The target was a metallohydrolase of the D-Ala-D-Ala carboxypeptidase family from Pseudomonadota, possibly a single domain of the protein. Its site combined an acidic helix with a neighbouring patch of hydrophobic residues, many of them in loops.

Target sequence: MSERISPHFRRGEFACSCGCGFDTVDHGTLEILEATREHFGVPVTVTSGCRCPEYNARIGGAAHSQHKVSRAADIQVKGVDPDEVHDWIDANFPFVSLGRYDTFTHVDTRSDGPARWDG

Starting minibinder, 86 residues: RLAIRIARYMLRHGTKAFIRMLARRPKKYAKAAANFLRAVARLARKHPKLARRLRRYIRLIRSGRISRRDIRGLAKLLRAIKRALR

The predicted pose of the binder on its target:
Amino acid sequence: MSERISPHFRRGEFACSCGCGFDTVDHGTLEILEATREHFGVPVTVTSGCRCPEYNARIGGAAHSQHKVSRAADIQVKGVDPDEVHDWIDANFPFVSLGRYDTFTHVDTRSDGPARWDG
Amino acid sequence: RLAIRIARYMLRHGTKAFIRMLARRPKKYAKAAANFLRAVARLARKHPKLARRLRRYIRLIRSGRISRRDIRGLAKLLRAIKRALR
């Protein structure tokens, strides 16, 4: 079991899927995920956290992806439409960047945001 | 109370993003911006002069009367509050 880093999240949930050990998360990103978990009251799954450069390139991620610098998380909220998750975060924490995707919501704390896009 | 922790984070790391967001779409984000600034005012309660200045910006945002000059002044004020709170 990886270290618990907030009430609902463990460090290992953010680990790069390639297994390299890259598993940090920006504190601001974690705070938004905790707020999301508390609001919806159901489990939040981090479907993608950190991506090392090699893994990011392999899966076709953007060259300047915020996943490469520990600021991004792609999430699903159990039983909640990704559009509802996106819209709630937008309305409550519009300062963060959000990507709208069919099956998940992308959240990041990039310093040059806030950005909004459809994936 | 989550708002306070997020407000502290945004004050430390995200003031530029906040100012950009507010400048781009002041009406759309007026409520969220006012909520953020109220949390910053609570963080700055031991600096009442700074907190009073911040509350004037909250009123401008809520009234829809915030100008580019006001947004520049708000940015300067947030930097001053950040310094005062370390």
């Amino acid at each position: 079991m990886s270290e618990r880093i907030s009430p609902h999240f463990r460090r290992g949930e953010f680990a790069c899927s390639c297994g390299c050990g890259f598993d940090t998360v920006d504190h601001g990103t974690l705070e938004i995920l905790e707020a999301t978990r508390e609001h919806f009251g159901v489990p939040v799954t981090v479907t993608s956290g950190c991506r090392c450069p090699e893994y990011n390139a392999r899966i076709g991620g953007a060259a300047h992806s915020q996943h490469k610098v520990s600021r991004a998380a792609d999430i699903q909220v159990k039983g909640v439409d990704p559009d509802e998750v996106h819209d709630w975060i937008d309305a409550n924490f519009p300062f963060v960047s959000l990507g709208r995707y069919d099956t998940f919501t992308h959240v990041d704390t990039r310093s040059d945001g806030p950005a909004r896009w459809d994936g | 109370r989550l708002a306070i922790r997020i407000a502290r984070y945004m004050l430390r790391h995200g003031t530029k993003a906040f100012i950009r967001m507010l400048a781009r779409r002041p009406k759309k984000y007026a409520k969220a911006a006012a909520n953020f600034l109220r949390a910053v005012a609570r963080l700055a309660r031991k600096h009442p002069k700074l907190a009073r200045r911040l509350r004037r910006y909250i009123r401008l945002i809520r009234s829809g009367r915030i100008s580019r000059r006001d947004i520049r002044g708000l940015a300067k004020l947030l930097r001053a509050i950040k310094r005062a709170l370390r």

All structures and binding outcomes here were predictions, and none was checked by experiment. Each mutant was built on the baseline, the best design up to that point, and compared with it. Mutated residues belong to the binder, and the residues they touch belong to the target. Binder positions 2 to 24 lay in helix 1, and positions 28 to 36 in helix 2.

In Ala17Gln + Tyr29His, the original alanine grazed Phe95, Gly113 and Pro114, while the tyrosine hydrogen-bonded to Asp90 and rested on Pro94. Modelled with the target, the mutant was seemingly a weaker binder. It had no reliable placement, so contacts could not explain the loss.

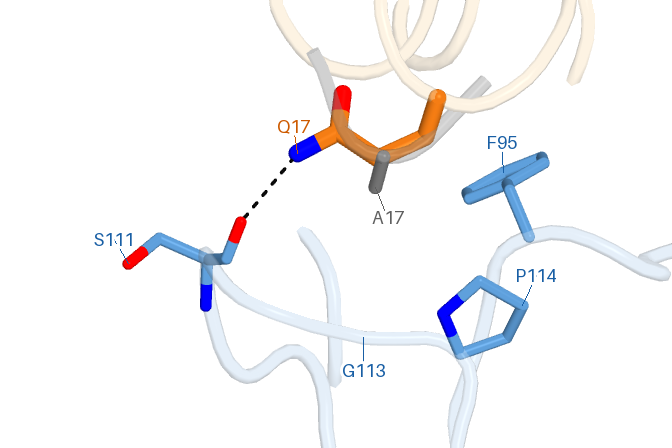
Ala17Gln near target Phe95, Gly113 and Pro114, with the old side chain gray, the new one orange and target residues blue. Only one of the repeated predictions is pictured each time, with dashes for its possible hydrogen bonds; the text counts only contacts that most of the models share.

Tyr9His + Ala17Met changed the same alanine and a tyrosine that hydrogen-bonded to Asp26 and Arg71 and lay against Gly28 and Thr109. Predicted binding fell below the baseline. The pose was uncertain, but histidine may have offered too little hydrophobic surface.

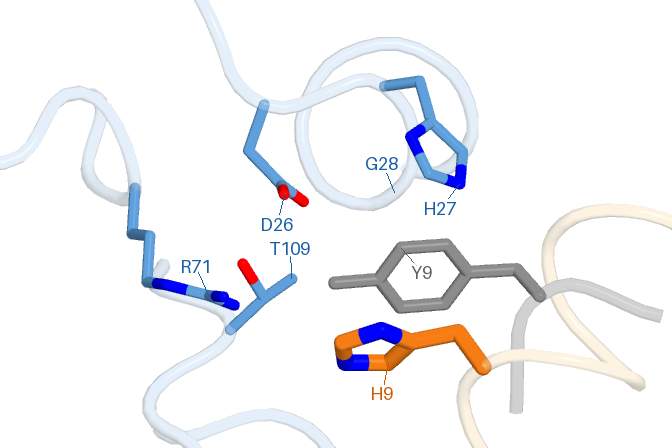
Tyr9His beside target Asp26, Gly28, Arg71 and Thr109.

Ile6Phe + Tyr29Arg replaced an isoleucine touching Phe93 and the tyrosine bonded to Asp90. According to the structural model, the pair decreased binding. No dependable complex emerged to show whether the added bulk or the new charge mattered.

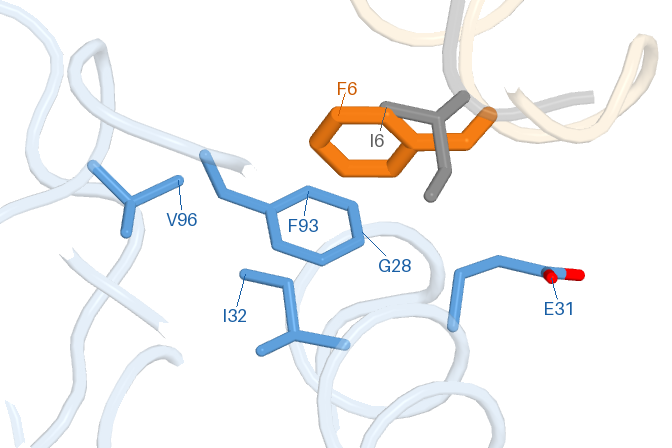
Ile6Phe among target Glu31, Ile32 and Phe93.

Arg5Lys + Tyr29Gln altered that tyrosine and an arginine salt-bridged to Glu31. The pair was notable for greatly impairing predicted binding. Its geometry was unresolved, but since lysine kept the charge, the arginine's reach or the tyrosine's ring may have been missed.

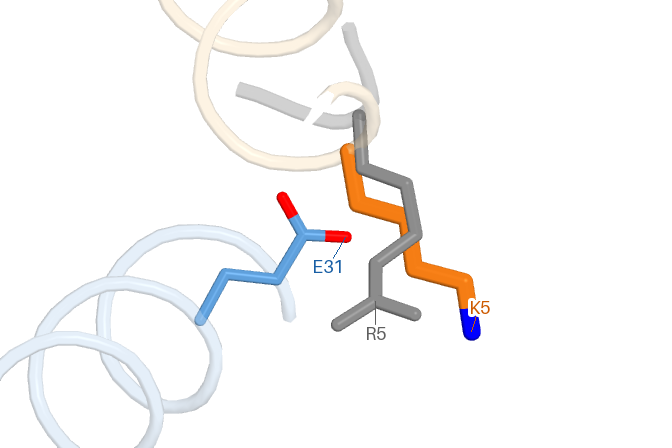
Arg5Lys opposite target Glu31.

Leu2Arg + Tyr9Phe replaced a leucine resting on Ala35 and removed the hydroxyl from the tyrosine bonded to Asp26 and Arg71. In the modelled complex, this appeared to be a far stronger binder, and it became the baseline. Arg2 formed salt bridges with Glu31 and Glu38 and lay along Glu34 and Ala35, while Phe9 met Gly28, Phe95 and Thr109. Binder Ile6 also gained contact with target Phe95, and binder Phe36 with target Phe93. Arginine probably suited the acidic helix and phenylalanine the nonpolar surface nearby, though neither was tested alone.

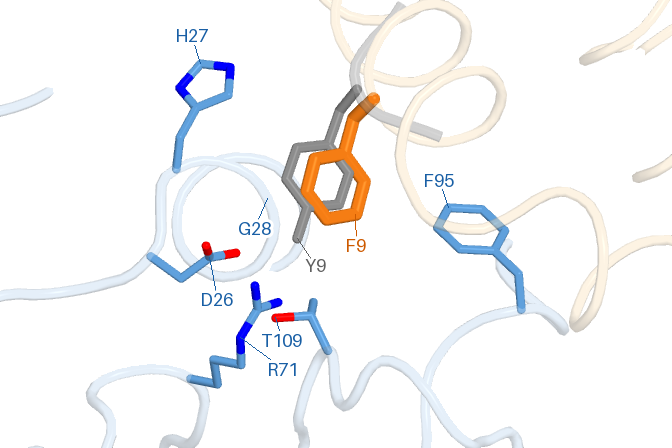
Tyr9Phe with target Asp26, Gly28, Arg71, Phe95 and Thr109.

Ile6Ala + Phe18Tyr changed an isoleucine now nestled among Glu31, Ile32, Phe93 and Phe95, and a phenylalanine that brushed Phe95. The prediction placed it far below the baseline. No pose was trustworthy, but alanine may have left a gap in the hydrophobic contact.

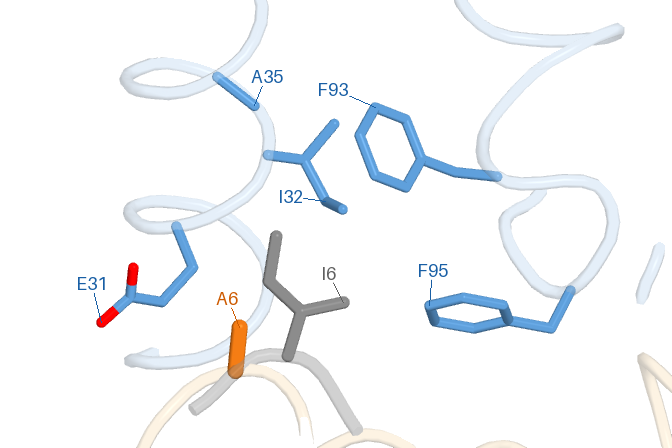
Ile6Ala laid onto the earlier design's pose, near target Ile32, Phe93 and Phe95.

Arg2Gln + Arg5Asn exchanged two arginines that both paired with Glu31, the first also with Glu38. The model indicated a large decrease in binding. Gln2 still touched Glu38 and Asn5 touched Glu31, but the salt bridges were gone, suggesting that this helix called for positive charge and not merely polarity.

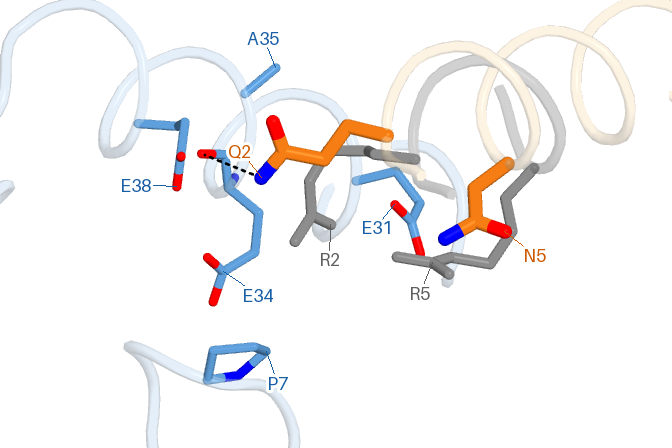
Arg2Gln + Arg5Asn facing target Glu31, Glu34 and Glu38.

In Arg20Met + Phe36Met, the arginine had bonded to the Gly113 backbone and leaned on Pro114, and the ring had met Asn92, Phe93 and Phe95. This mutant merited attention for weakening computed binding. Met20 touched Asp112, Met36 kept only Phe95, and the binder shifted. Its Arg5 gained a salt bridge to Glu38, but its Arg2 lost Glu31, Glu34 and Ala35. One or both of the replaced residues may have held the binder in register.

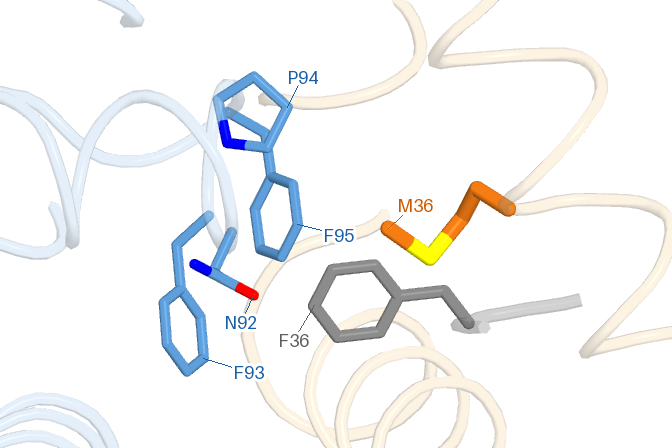
Phe36Met beside target Asn92, Phe93 and Phe95.

Ile4Leu + Met10Phe changed an isoleucine without lasting target contact and a methionine touching Phe95. Modelled against the target, the mutant seemed a stronger binder, and both mutations joined the baseline. Leu4 stayed off the interface, whereas Phe10 reached Ile32, Phe95, Val96 and Thr109. Binder Phe9 traded Phe95 and Thr109 for His27, and binder Arg24 gained a hydrogen bond to the Pro114 backbone. The new ring plausibly filled a hydrophobic hollow better, although its effect was not separated from that of Leu4.

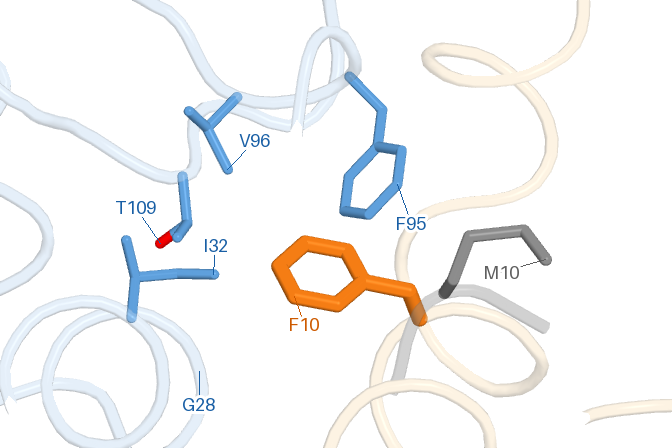
Met10Phe among target Ile32, Phe95, Val96 and Thr109.

Arg2Ile + Ala17Ser replaced the arginine now bridging Glu31, Glu34 and Glu38, and the alanine skimming Phe95, Gly113 and Pro114. Its computed binding ranked far below the baseline. Ile2 only grazed Asn92, while Ser17 touched Phe95 and bonded to the Gly113 backbone. That new bond apparently could not offset the lost salt bridges.

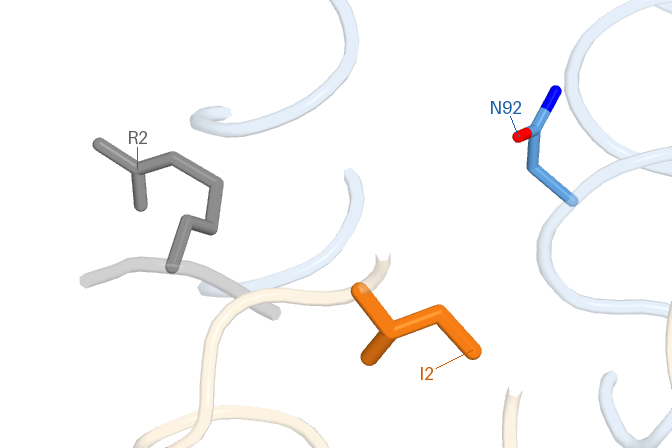
Arg2Ile near target Asn92, with the old binder laid onto the new pose.

Arg5Ser + Ile6Thr altered the arginine paired with Glu31 and the isoleucine against Glu31 and Phe93. According to the model, binding dropped sharply. Ser5 hydrogen-bonded to Glu31, Thr6 retained Phe93, and binder Phe10 lost Thr109. These small polar residues probably supplied less electrostatic attraction and less hydrophobic cover.

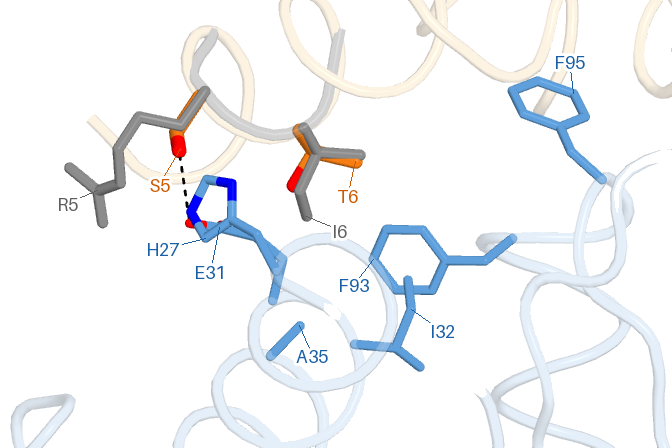
Arg5Ser + Ile6Thr with target Glu31, Ile32 and Phe93.

Phe9Asp + Phe36Tyr changed one ring lying on Asp26, His27 and Gly28, and another on Phe95. The result of note was a large loss of predicted binding. Tyr36 kept its contact, while Asp9 touched Gly28 and sat close to Asp26, where like charges probably repelled.

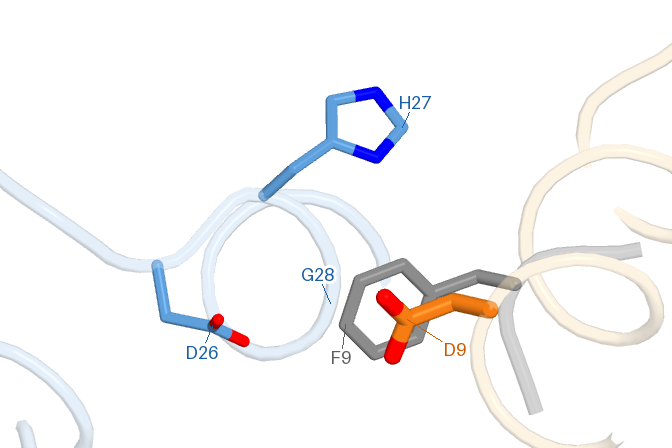
Phe9Asp beside target Asp26, His27 and Gly28.

Phe10Tyr + Ala32Leu modified the ring among Ile32, Phe95, Val96 and Thr109, and an alanine against Asn92 and Pro94. The modelled mutant appeared to be a much weaker binder. It found no convincing pose, perhaps because the hydroxyl was costly to bury or the leucine too large to fit.

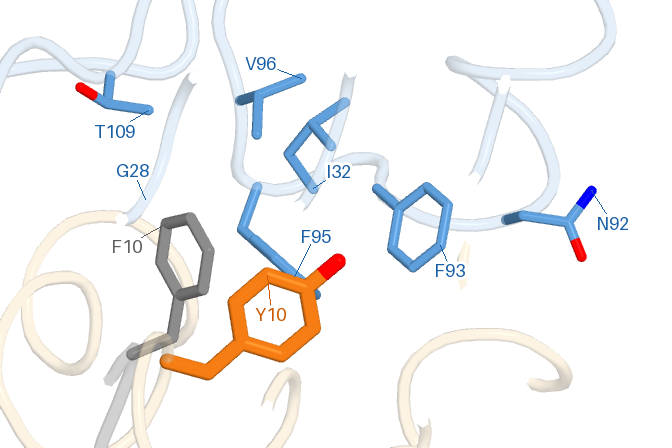
Phe10Tyr laid onto the earlier design's pose, near target Ile32, Phe95, Val96 and Thr109.

Ile6Ala + Phe10Thr replaced neighbours on one helical face whose partners included Ile32, Phe93 and Phe95. The calculation put the pair far below the baseline. Placement was uncertain, but shortening both side chains likely stripped away much of the hydrophobic contact.

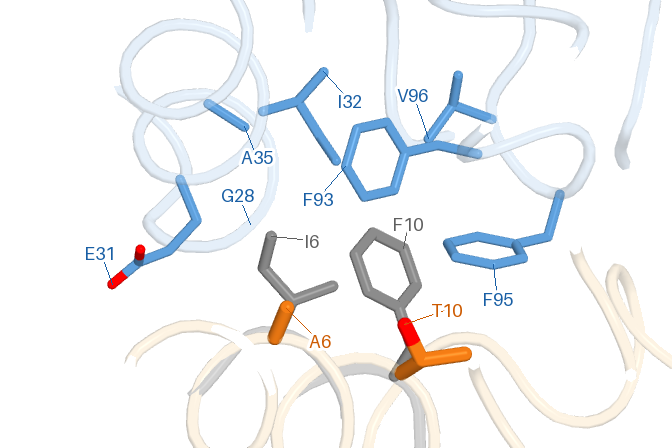
Ile6Ala + Phe10Thr laid onto the earlier design's pose, near target Ile32, Phe93 and Phe95.

Tyr29Asp + Ala32Phe changed the tyrosine bonded to Asp90 and the alanine beside Asn92, both of which touched Pro94. The structural model pointed to a steep decrease in binding. It gave no reliable arrangement, so repulsion from target Asp90 and crowding at Pro94 remained conjectures.

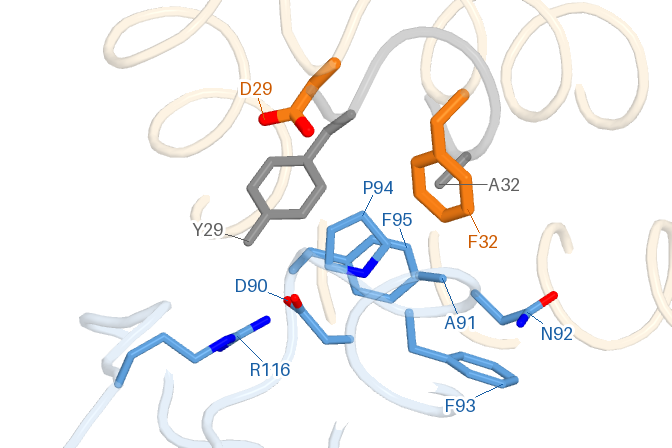
Tyr29Asp + Ala32Phe near target Asp90, Asn92 and Pro94.

Phe18Ile + Arg20Glu replaced a ring on Phe95 and the arginine holding Gly113 and Pro114. The pair was worth noting because it severely impaired predicted binding. Ile18 still met Phe95, but Glu20 scarcely reached Gly113, and binder Arg24 lost its bond to Pro114. The contacts of binder Phe9 and Phe10 also changed. Glutamate cannot donate a hydrogen bond to a backbone carbonyl as arginine can, which may have loosened the hold on this loop.

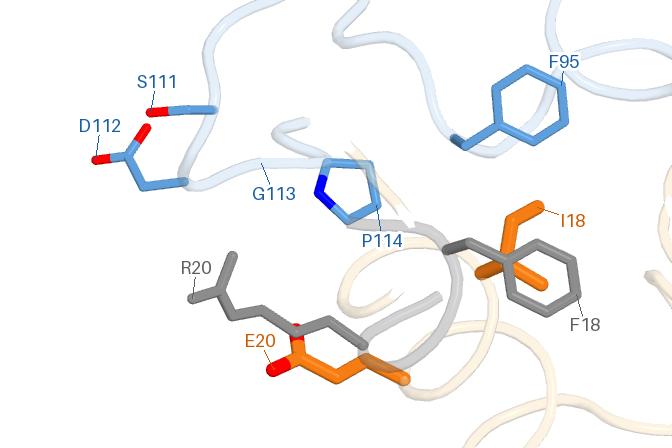
Phe18Ile + Arg20Glu with target Phe95, Asp112, Gly113 and Pro114.

The best design carried Leu2Arg + Ile4Leu + Tyr9Phe + Met10Phe. It was predicted to bind far better than the starting design, with a confidently modelled interface.

Final sequence: RRALRIARFFLRHGTKAFIRMLARRPKKYAKAAANFLRAVARLARKHPKLARRLRRYIRLIRSGRISRRDIRGLAKLLRAIKRALR

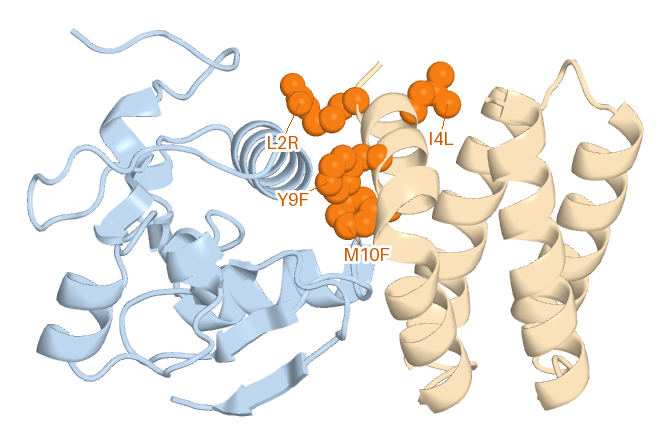
The whole final complex, with the target pale blue, the binder pale orange and side chains that differ from the start as orange spheres.

Overall, the predictions favored a hydrophobic centre flanked by positive charge, though mutations always came in pairs and each position's preference was therefore inferred. At the centre, binder Ile6, Phe9 and Phe10 covered target Gly28, Ile32, Phe93, Phe95 and Val96, while binder Phe18, Met21 and Phe36 closed around target Phe95. On one flank, arginines at positions 2 and 5 engaged the helix bearing Glu31, Glu34 and Glu38. On the other, arginines at 20 and 24 bonded to the backbone of target Gly113 and Pro114. In binder helix 2, Lys28 and Tyr29 engaged target Asp90, and the small Ala32 fitted against target Pro94.

The predictions disfavored mutants that removed the arginines at 2, 5 or 20, shrank or added polarity to positions 6 and 10, enlarged 6 or 32, or replaced Tyr29. They were also strongly against those that brought an acidic side chain to this already acidic site at position 9, 20 or 29.